# Tuning an antibody against an Aromatoleum ribbon-helix-helix protein

The starting design is an antibody Fv that sits across the helices and a connecting loop of a ribbon-helix-helix domain-containing protein from Aromatoleum. All structures and binding outcomes here are computed, not measured.

Target: MCEYFVKADPIQYEQRTRTIRIHGVLTSIRLENMVWDILAEMAEEEHCTTNHLVVSFHDEILAHRGEVPNFASFLRITCMRHLRRKLTAAERALPNEPAPAPQLAPPRIVAVAGRS

Starting design: VH: DVQLQESGPSLVKPSQTLSLTCSVTGDSVDKKSWSWIRKFPGNRLEYMGFVHANGITRYNPSLKSRISITRDTSKNQYYLDLNSVTTEDTATYYCANGLGSYWGQGTLVTVSA VL: DIVLTQSPATLSVTPGNSVSLSCRASQSISNQLHWYQQKSHESPRLLIKYATTLMSGIPSRFSGSGSGTDFTLSINSVETEDFGMYFCQQSDSEHDTFGGGTKLEIK

Here is the predicted structure of the unmutated complex.
Amino acid sequence: MCEYFVKADPIQYEQRTRTIRIHGVLTSIRLENMVWDILAEMAEEEHCTTNHLVVSFHDEILAHRGEVPNFASFLRITCMRHLRRKLTAAERALPNEPAPAPQLAPPRIVAVAGRS
Amino acid sequence: DVQLQESGPSLVKPSQTLSLTCSVTGDSVDKKSWSWIRKFPGNRLEYMGFVHANGITRYNPSLKSRISITRDTSKNQYYLDLNSVTTEDTATYYCANGLGSYWGQGTLVTVSA
Amino acid sequence: DIVLTQSPATLSVTPGNSVSLSCRASQSISNQLHWYQQKSHESPRLLIKYATTLMSGIPSRFSGSGSGTDFTLSINSVETEDFGMYFCQQSDSEHDTFGGGTKLEIK
């Protein structure tokens, strides 16, 4: 367990700053490359660009809370929640129990999309 | 196998509202991002705006007072309303997903008296 | 608005030769630049996203390069089906914009 995590490719947790224009204001966001990769994956799933997705999160928070504190931390947590939802979905898709009659399934944990 | 199809009038009088529908098959209108783009005579493209999966819209600033993009989940459609049109709004109108990887076939709208 | 300037406006080429199309942004847009092809009487087709990522189903003779303000679409060994309009689009600002286009035509 510890060896697996310690041997992770350092590029994954190297931080990269991207400057994203949000309502005309250049906003610098410093995130790990793995987090940027997960944001890009989420954007692909919503058929938008990564910048579209990031700005849409910003505006959703602003609409609900009136301010956007600690946005980098929000983006990291959102990526973790996204992966957890995919893992739940992947576990419910496994053929270890008979499928119920054609029904919409409840939430799934996301591990890796397409893993058999 | 996402498919988009524009529908609406081909002729609109000046000062009226141009209303177009995009019918989406193979994907959910409320779980993806969708856009409207138009091509003017002379092959100039203009990004008009789009709606995010969470419902937040973004509009071209030059159109912001006149444009509205809305969705109807029960029909799996999204809409363009462009108010107070002039002959300068004559164009081919396209619906597309937010990434631009799927497009409708386009519909020519002519604004004339 | 971020202005995208495409050059040349028209590019005449004999099939089999290679070409490069330019897109320049009025300010840095990092890699938020996408390339489209539009043939007569067709809808635009996304060729390349994020400056360099070739879309599935697009021939490998197409490639993209650049970041920041200067971007290039390259077509190696142009084929007859490649003639048409080419547009760049940016997604860096809250308002997306297109370039004015380059017409690729037979020489």

Numbering is sequential along each chain. Heavy S33, G98 and L99 hydrogen-bond backbone to backbone with target E46 and H47, while heavy F50 and light D96 meet target H52. Salt bridges join heavy R58 to target D59, light K49 to target E44, and light D92 to target R21.

## Heavy K32->R/F50->W, light S30->P

Do these mutations damage binding to the target?

Prediction: They don't; binding improves greatly, and this mutant becomes the running best.

Heavy W50 keeps phenylalanine's packing against target H52, adds a hydrogen bond to it and reaches target V55. Heavy R32 bonds to the backbone of target E45, where lysine only packed. Light position 30 makes no steady contact either way. The larger, hydrogen-bonding ring may help, but the pose also shifts and no mutation is isolated.

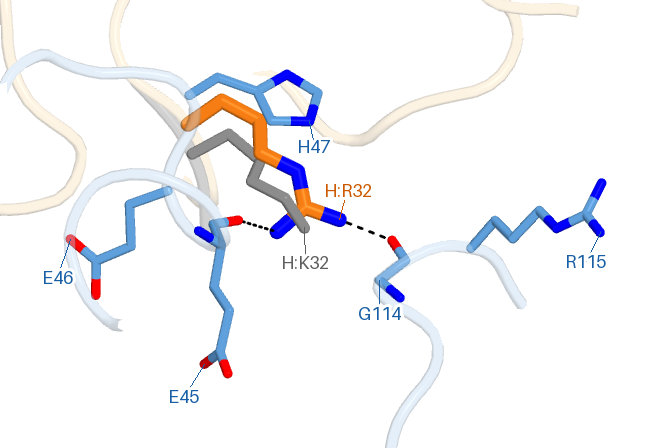
Heavy K32->R beside target E45, E46 and H47, with the old side chain gray, the new orange and the target blue. Only one of the repeated predictions is pictured each time, with dashes for its possible hydrogen bonds; some don't hold up in repeat predictions, and the text doesn't count them.

## Heavy D27->R/S33->E, light S93->D/E94->D

What's the verdict on this combination?

Prediction: Unfavourable, with much weaker binding.

Heavy E33 adds a bond to target H52. Light D94 trades packing on target R21 and I22 for V55, while light D93 picks up target R21. These contacts don't readily explain the loss, though the added carboxylates may be costly to bury.

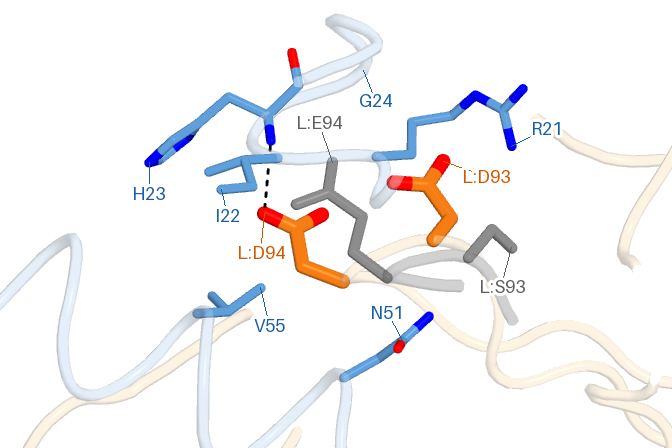
Light E94->D/S93->D near target R21, I22, H23 and V55.

## Heavy G98->D/L99->P/Y102->N, light D92->L

Is this mutant worth synthesizing for tighter binding?

Prediction: No, it probably binds far worse.

No reliable pose emerges. In the running best, heavy G98 and L99 in CDR-H3 hold the backbone of target H47. Proline lacks an amide hydrogen and restricts the loop, so it may disrupt that pairing.

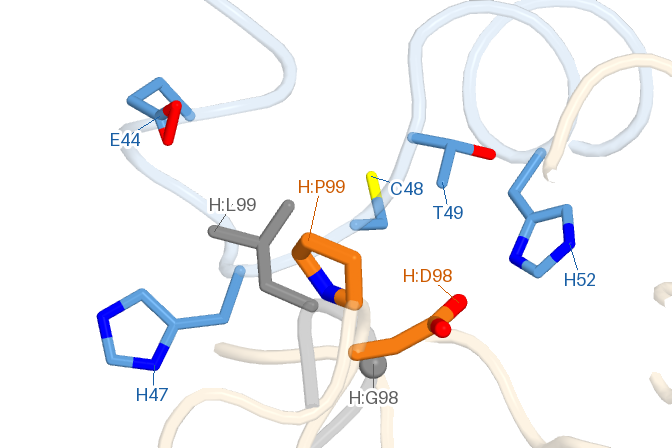
Heavy G98->D/L99->P laid onto the earlier pose, near target H47 and C48.

## Heavy D27->Q/I56->Y, light Q32->T

If built, would this mutant beat the running best?

Prediction: Probably not; it would fall far short.

Its placement is uncertain. Heavy I56 normally rests against target S56 and D59, and light Q32 against target R18. Tyrosine may crowd the first site, and threonine may not reach the second.

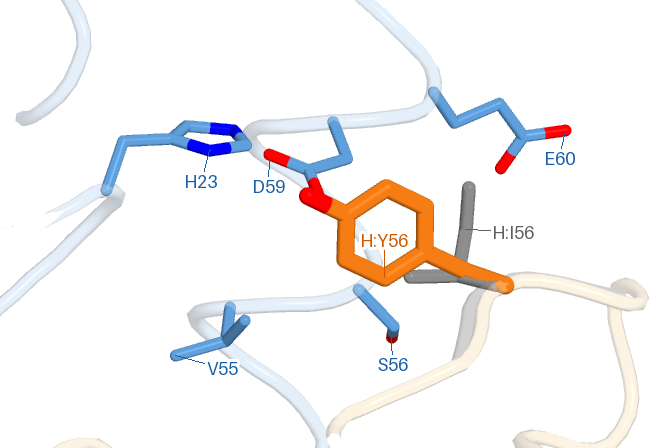
Heavy I56->Y overlaid on the earlier pose, near target S56 and D59.

## Heavy D27->K/R32->S/L99->M, light Y50->W

Is binding better after these mutations, or not?

Prediction: It's much worse.

Serine is probably too short to reproduce heavy R32's contacts with target E45 through H47, and methionine reshapes heavy L99's packing surface. Without a dependable pose, both explanations are tentative.

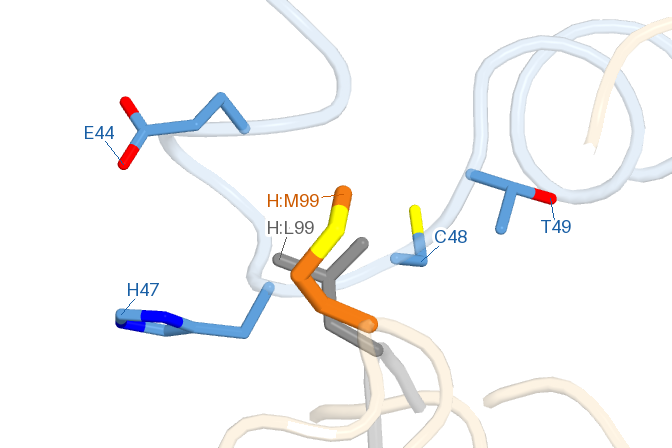
Heavy L99->M near target E44, H47 and C48.

## Heavy G98->N, light Y50->H/D96->I

With these mutations present, would the antibody be a poorer binder?

Prediction: Yes, a far poorer one.

Isoleucine cannot make light D96's side-chain hydrogen bond to target H52, and asparagine may crowd heavy G98's place beside target H47. The new contacts remain unresolved.

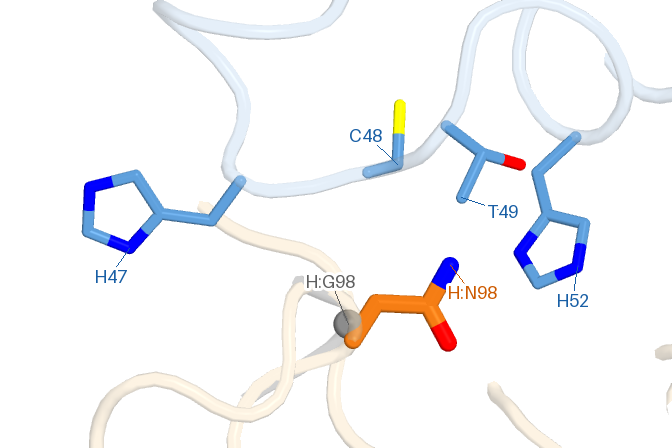
Heavy G98->N placed on the earlier pose, near target H47 and C48.

## Heavy D30->T/H52->V/I56->V

Does this set harm binding?

Prediction: It does; binding suffers badly.

Heavy H52 in CDR-H2 hydrogen-bonds to target E46 and S56, which a valine side chain cannot do. Shortening heavy I56 may also loosen its packing, though the mutant cannot be placed confidently.

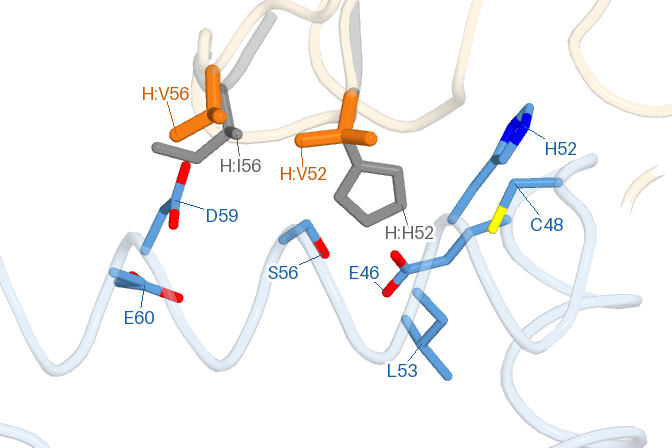
Heavy H52->V/I56->V on the earlier pose, near target E46, S56 and D59.

## Heavy G98->A/Y102->F, light S91->A/E94->L

How does this mutant fare?

Prediction: Unfavourably, with far weaker binding.

The running best has light S91 against target T49, light E94 bonded to target H23's backbone, and heavy G98 paired with target H47. The replacements are more hydrophobic, but with no trustworthy pose the cause is unclear.

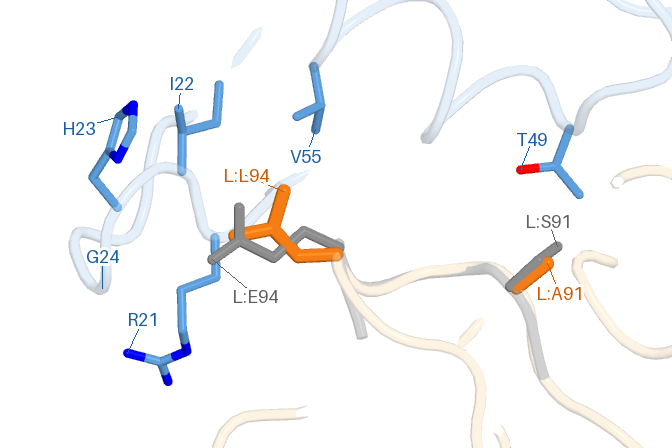
Light E94->L/S91->A on the earlier pose, near target R21, H23 and T49.

## Heavy L99->G, light S93->A/E94->N

Is this one worth making if tighter binding is the goal?

Prediction: No, it likely binds much more weakly.

Heavy G99 keeps the backbone bond to target H47 but loses leucine's packing on target E44, H47 and C48. Light N94 loses the bond to target H23 and only grazes the surface. Backbone pairing alone seems insufficient.

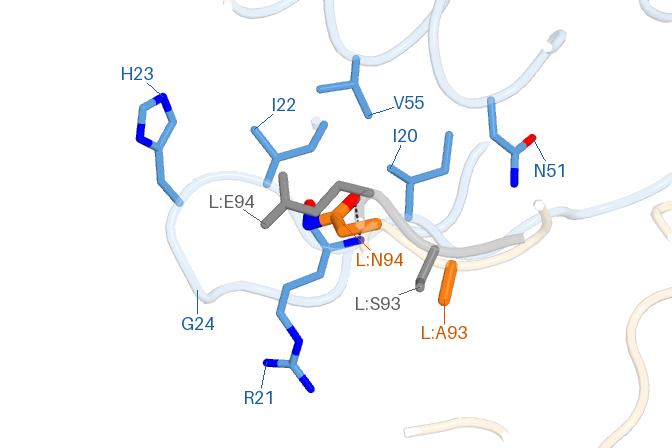
Light E94->N/S93->A near target R21, H23 and N51.

## Heavy S33->N/R58->Q/N97->K/Y102->N

Would this mutant outdo the running best?

Prediction: Probably not; it would trail by a wide margin.

Neutral glutamine cannot keep heavy R58's salt bridge to target D59, and lysine may be too long to replace heavy N97 against target H47. No convincing arrangement is found.

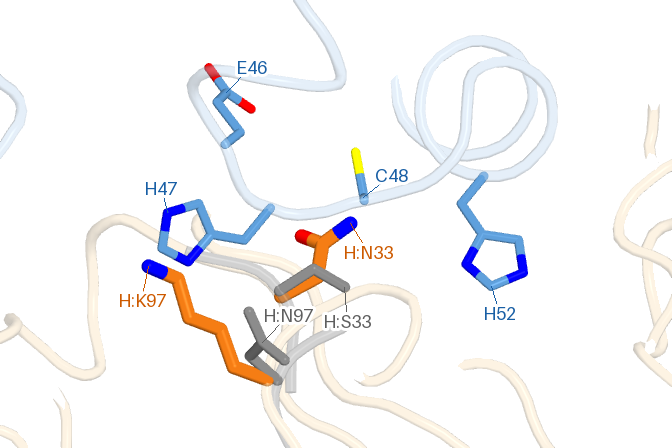
Heavy S33->N/N97->K on the earlier pose, near target E46 and H47.

## Heavy W50->F/H52->F, light Q32->R

Is binding better with this trio?

Prediction: No, it's worse.

Both phenylalanines still pack, but heavy position 50 loses its hydrogen bond to target H52, and heavy position 52 loses those to target E46 and S56. Light R32 gains bonds to target T19 and N51, yet sits near the like charge of target R18, which may offset them.

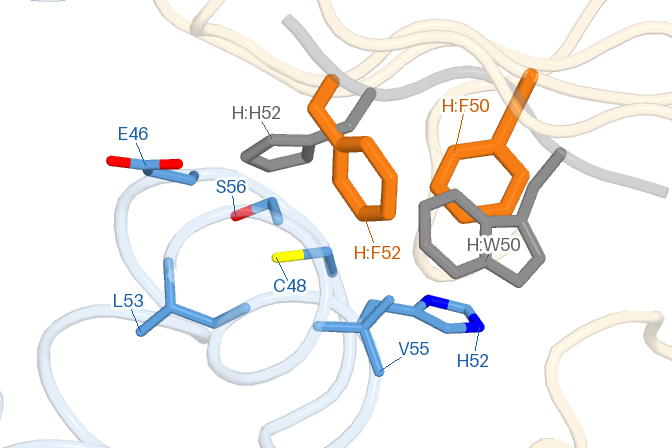
Heavy H52->F/W50->F near target E46, H52 and S56.

## Heavy N54->P/I56->V/G98->R

Would these mutations make a poorer binder?

Prediction: Yes, a much poorer one.

Proline removes the amide side chain of heavy N54, a residue that bonds to target S56 and E60. Arginine adds bulk where heavy G98 approaches target H47. Either could explain why no pose is reliable.

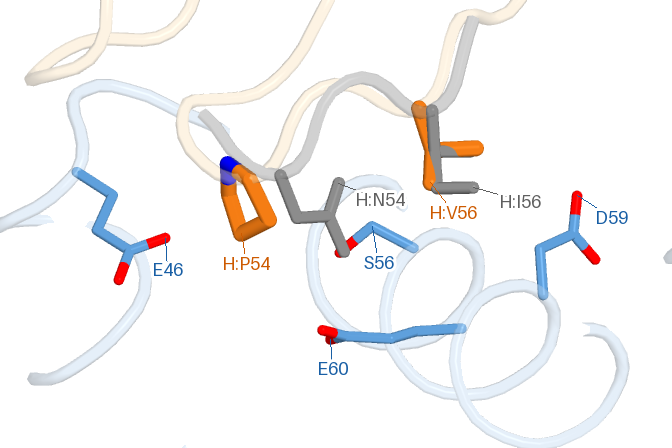
Heavy N54->P/I56->V on the earlier pose, near target S56, D59 and E60.

## Heavy H52->Y/I56->R, light D96->S

Does this combination damage binding?

Prediction: It does, severely.

Tyrosine may not fit heavy H52's place between target E46 and S56, and serine may not reach target H52 as light D96 does. The resulting geometry is uncertain.

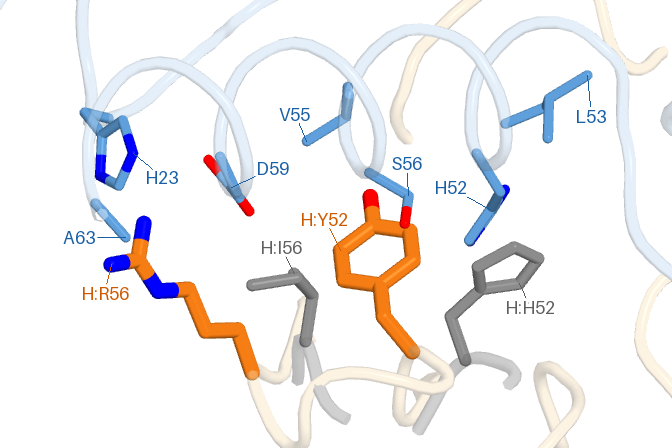
Heavy H52->Y/I56->R near target H52, S56 and D59.

## Heavy R32->K/S33->T, light D92->S/D96->N

What's the verdict here?

Prediction: Unfavourable; binding drops sharply.

The light chain loses two negative charges beside target N51 and H52, and threonine adds a branch where heavy S33 pairs with target E46. The mutations are chemically modest, and no firm pose shows which matters.

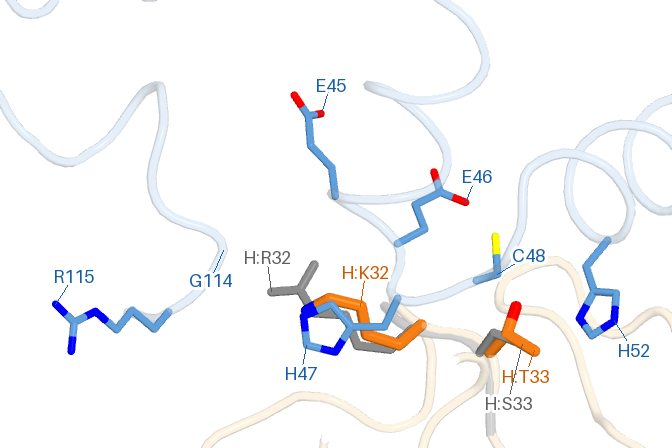
Heavy R32->K/S33->T on the earlier pose, near target E45, E46 and H47.

## Heavy R32->F/R58->G/G98->A/L99->P

Does this mutant merit synthesis as a tighter binder?

Prediction: No, it probably binds far worse.

Glycine removes heavy R58's side-chain contacts with target H23, V55 and D59, while the other mutations all alter residues touching target H47. Disturbing both patches may be why the placement is doubtful.

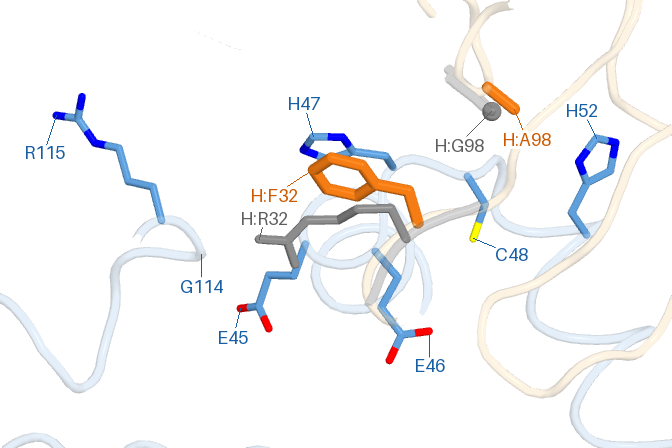
Heavy R32->F/G98->A on the earlier pose, near target E45, E46 and H47.

## Heavy G98->A/L99->G, light K49->N

Assuming it were built, would this mutant bind better than the running best?

Prediction: Probably not; it would fall short.

Both heavy positions keep their backbone bonds to target H47, and heavy A98 touches target C48, so alanine can fit. The likelier costs are the lost leucine packing and light K49's lost salt bridge to target E44.

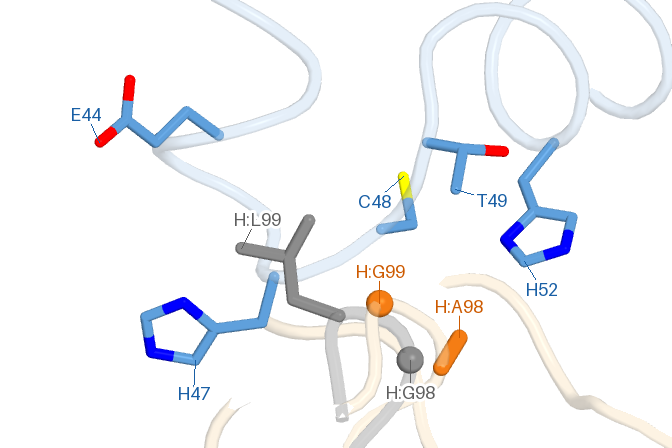
Heavy L99->G/G98->A near target E44, H47 and C48.

## Heavy W50->F/H52->R/N54->S

Does binding improve after these mutations, or not?

Prediction: It gets worse.

The pose shifts, and heavy R52 forms salt bridges with target E46 and E60. However, heavy F50 loses the bond to target H52, and heavy S54 only brushes target E60, where asparagine hydrogen-bonded. The new charge pairs apparently don't repay those losses.

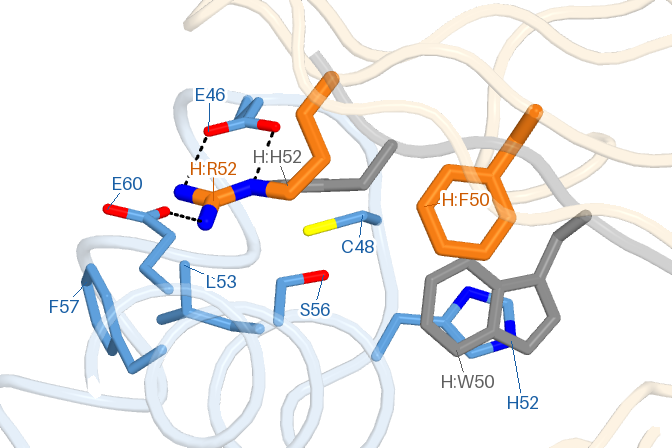
Heavy H52->R/W50->F near target E46, H52 and E60.

## Heavy D27->P/R32->K/R58->Y, light E94->V

Would the antibody become a poorer binder with these mutations?

Prediction: No, a better one, and it becomes the running best.

Heavy Y58 replaces the salt bridge to target D59 with a hydrogen bond and packing. Light V94 leaves target R21 through H23 for a hydrophobic contact with target V55. Heavy K32 keeps arginine's contacts, and heavy P27 makes no steady one. Tyrosine and valine are thus plausible contributors, though neither is tested alone.

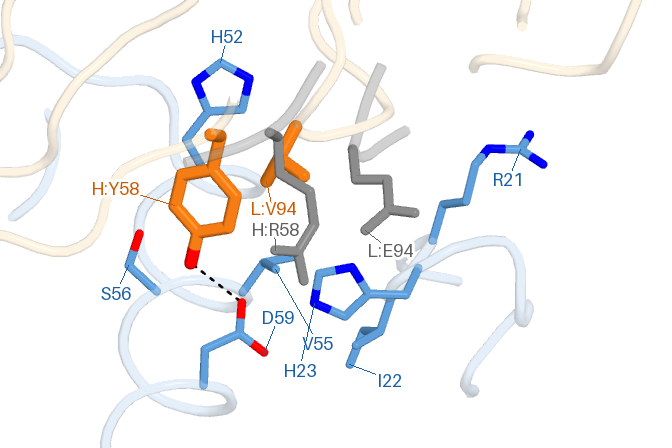
Heavy R58->Y and light E94->V near target H23, V55 and D59.

## The final design

The best design overall carries heavy D27->P/F50->W/R58->Y and light S30->P/E94->V, with heavy position 32 back to lysine. Its modelled interface is confident, and it is predicted to bind far better than the start.

Final design: VH: DVQLQESGPSLVKPSQTLSLTCSVTGPSVDKKSWSWIRKFPGNRLEYMGWVHANGITYYNPSLKSRISITRDTSKNQYYLDLNSVTTEDTATYYCANGLGSYWGQGTLVTVSA VL: DIVLTQSPATLSVTPGNSVSLSCRASQSIPNQLHWYQQKSHESPRLLIKYATTLMSGIPSRFSGSGSGTDFTLSINSVETEDFGMYFCQQSDSVHDTFGGGTKLEIK

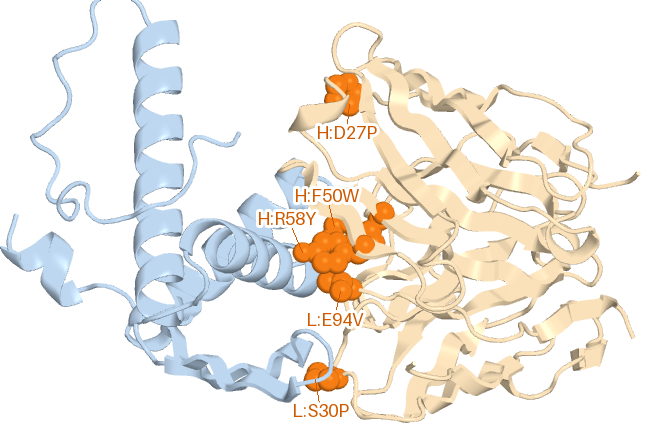
The final complex, with the target pale blue, the binder pale orange and side chains that differ from the start as orange spheres.

## What this target wants

Because the mutations come in groups, preferences at single positions are inferences. Around target E44 through C48, the predictions favour close backbone pairing through small heavy S33 and G98, supported by polar heavy N97 and hydrophobic heavy L99. Lysine or arginine suits heavy position 32, and light K49 complements target E44.

Along the helix from target N51 to E60, they favour aromatic heavy W50 and Y58, hydrogen-bonding heavy H52 and N54, and branched hydrophobic heavy I56 and light V94. Acidic light D92 and D96 serve target R21 and H52, respectively.

They disfavour bulk at heavy position 98, proline or glycine at heavy position 99, and replacing heavy H52 or light D96. Extra salt bridges bring no predicted gain here when existing hydrogen bonds and packing are lost along the way.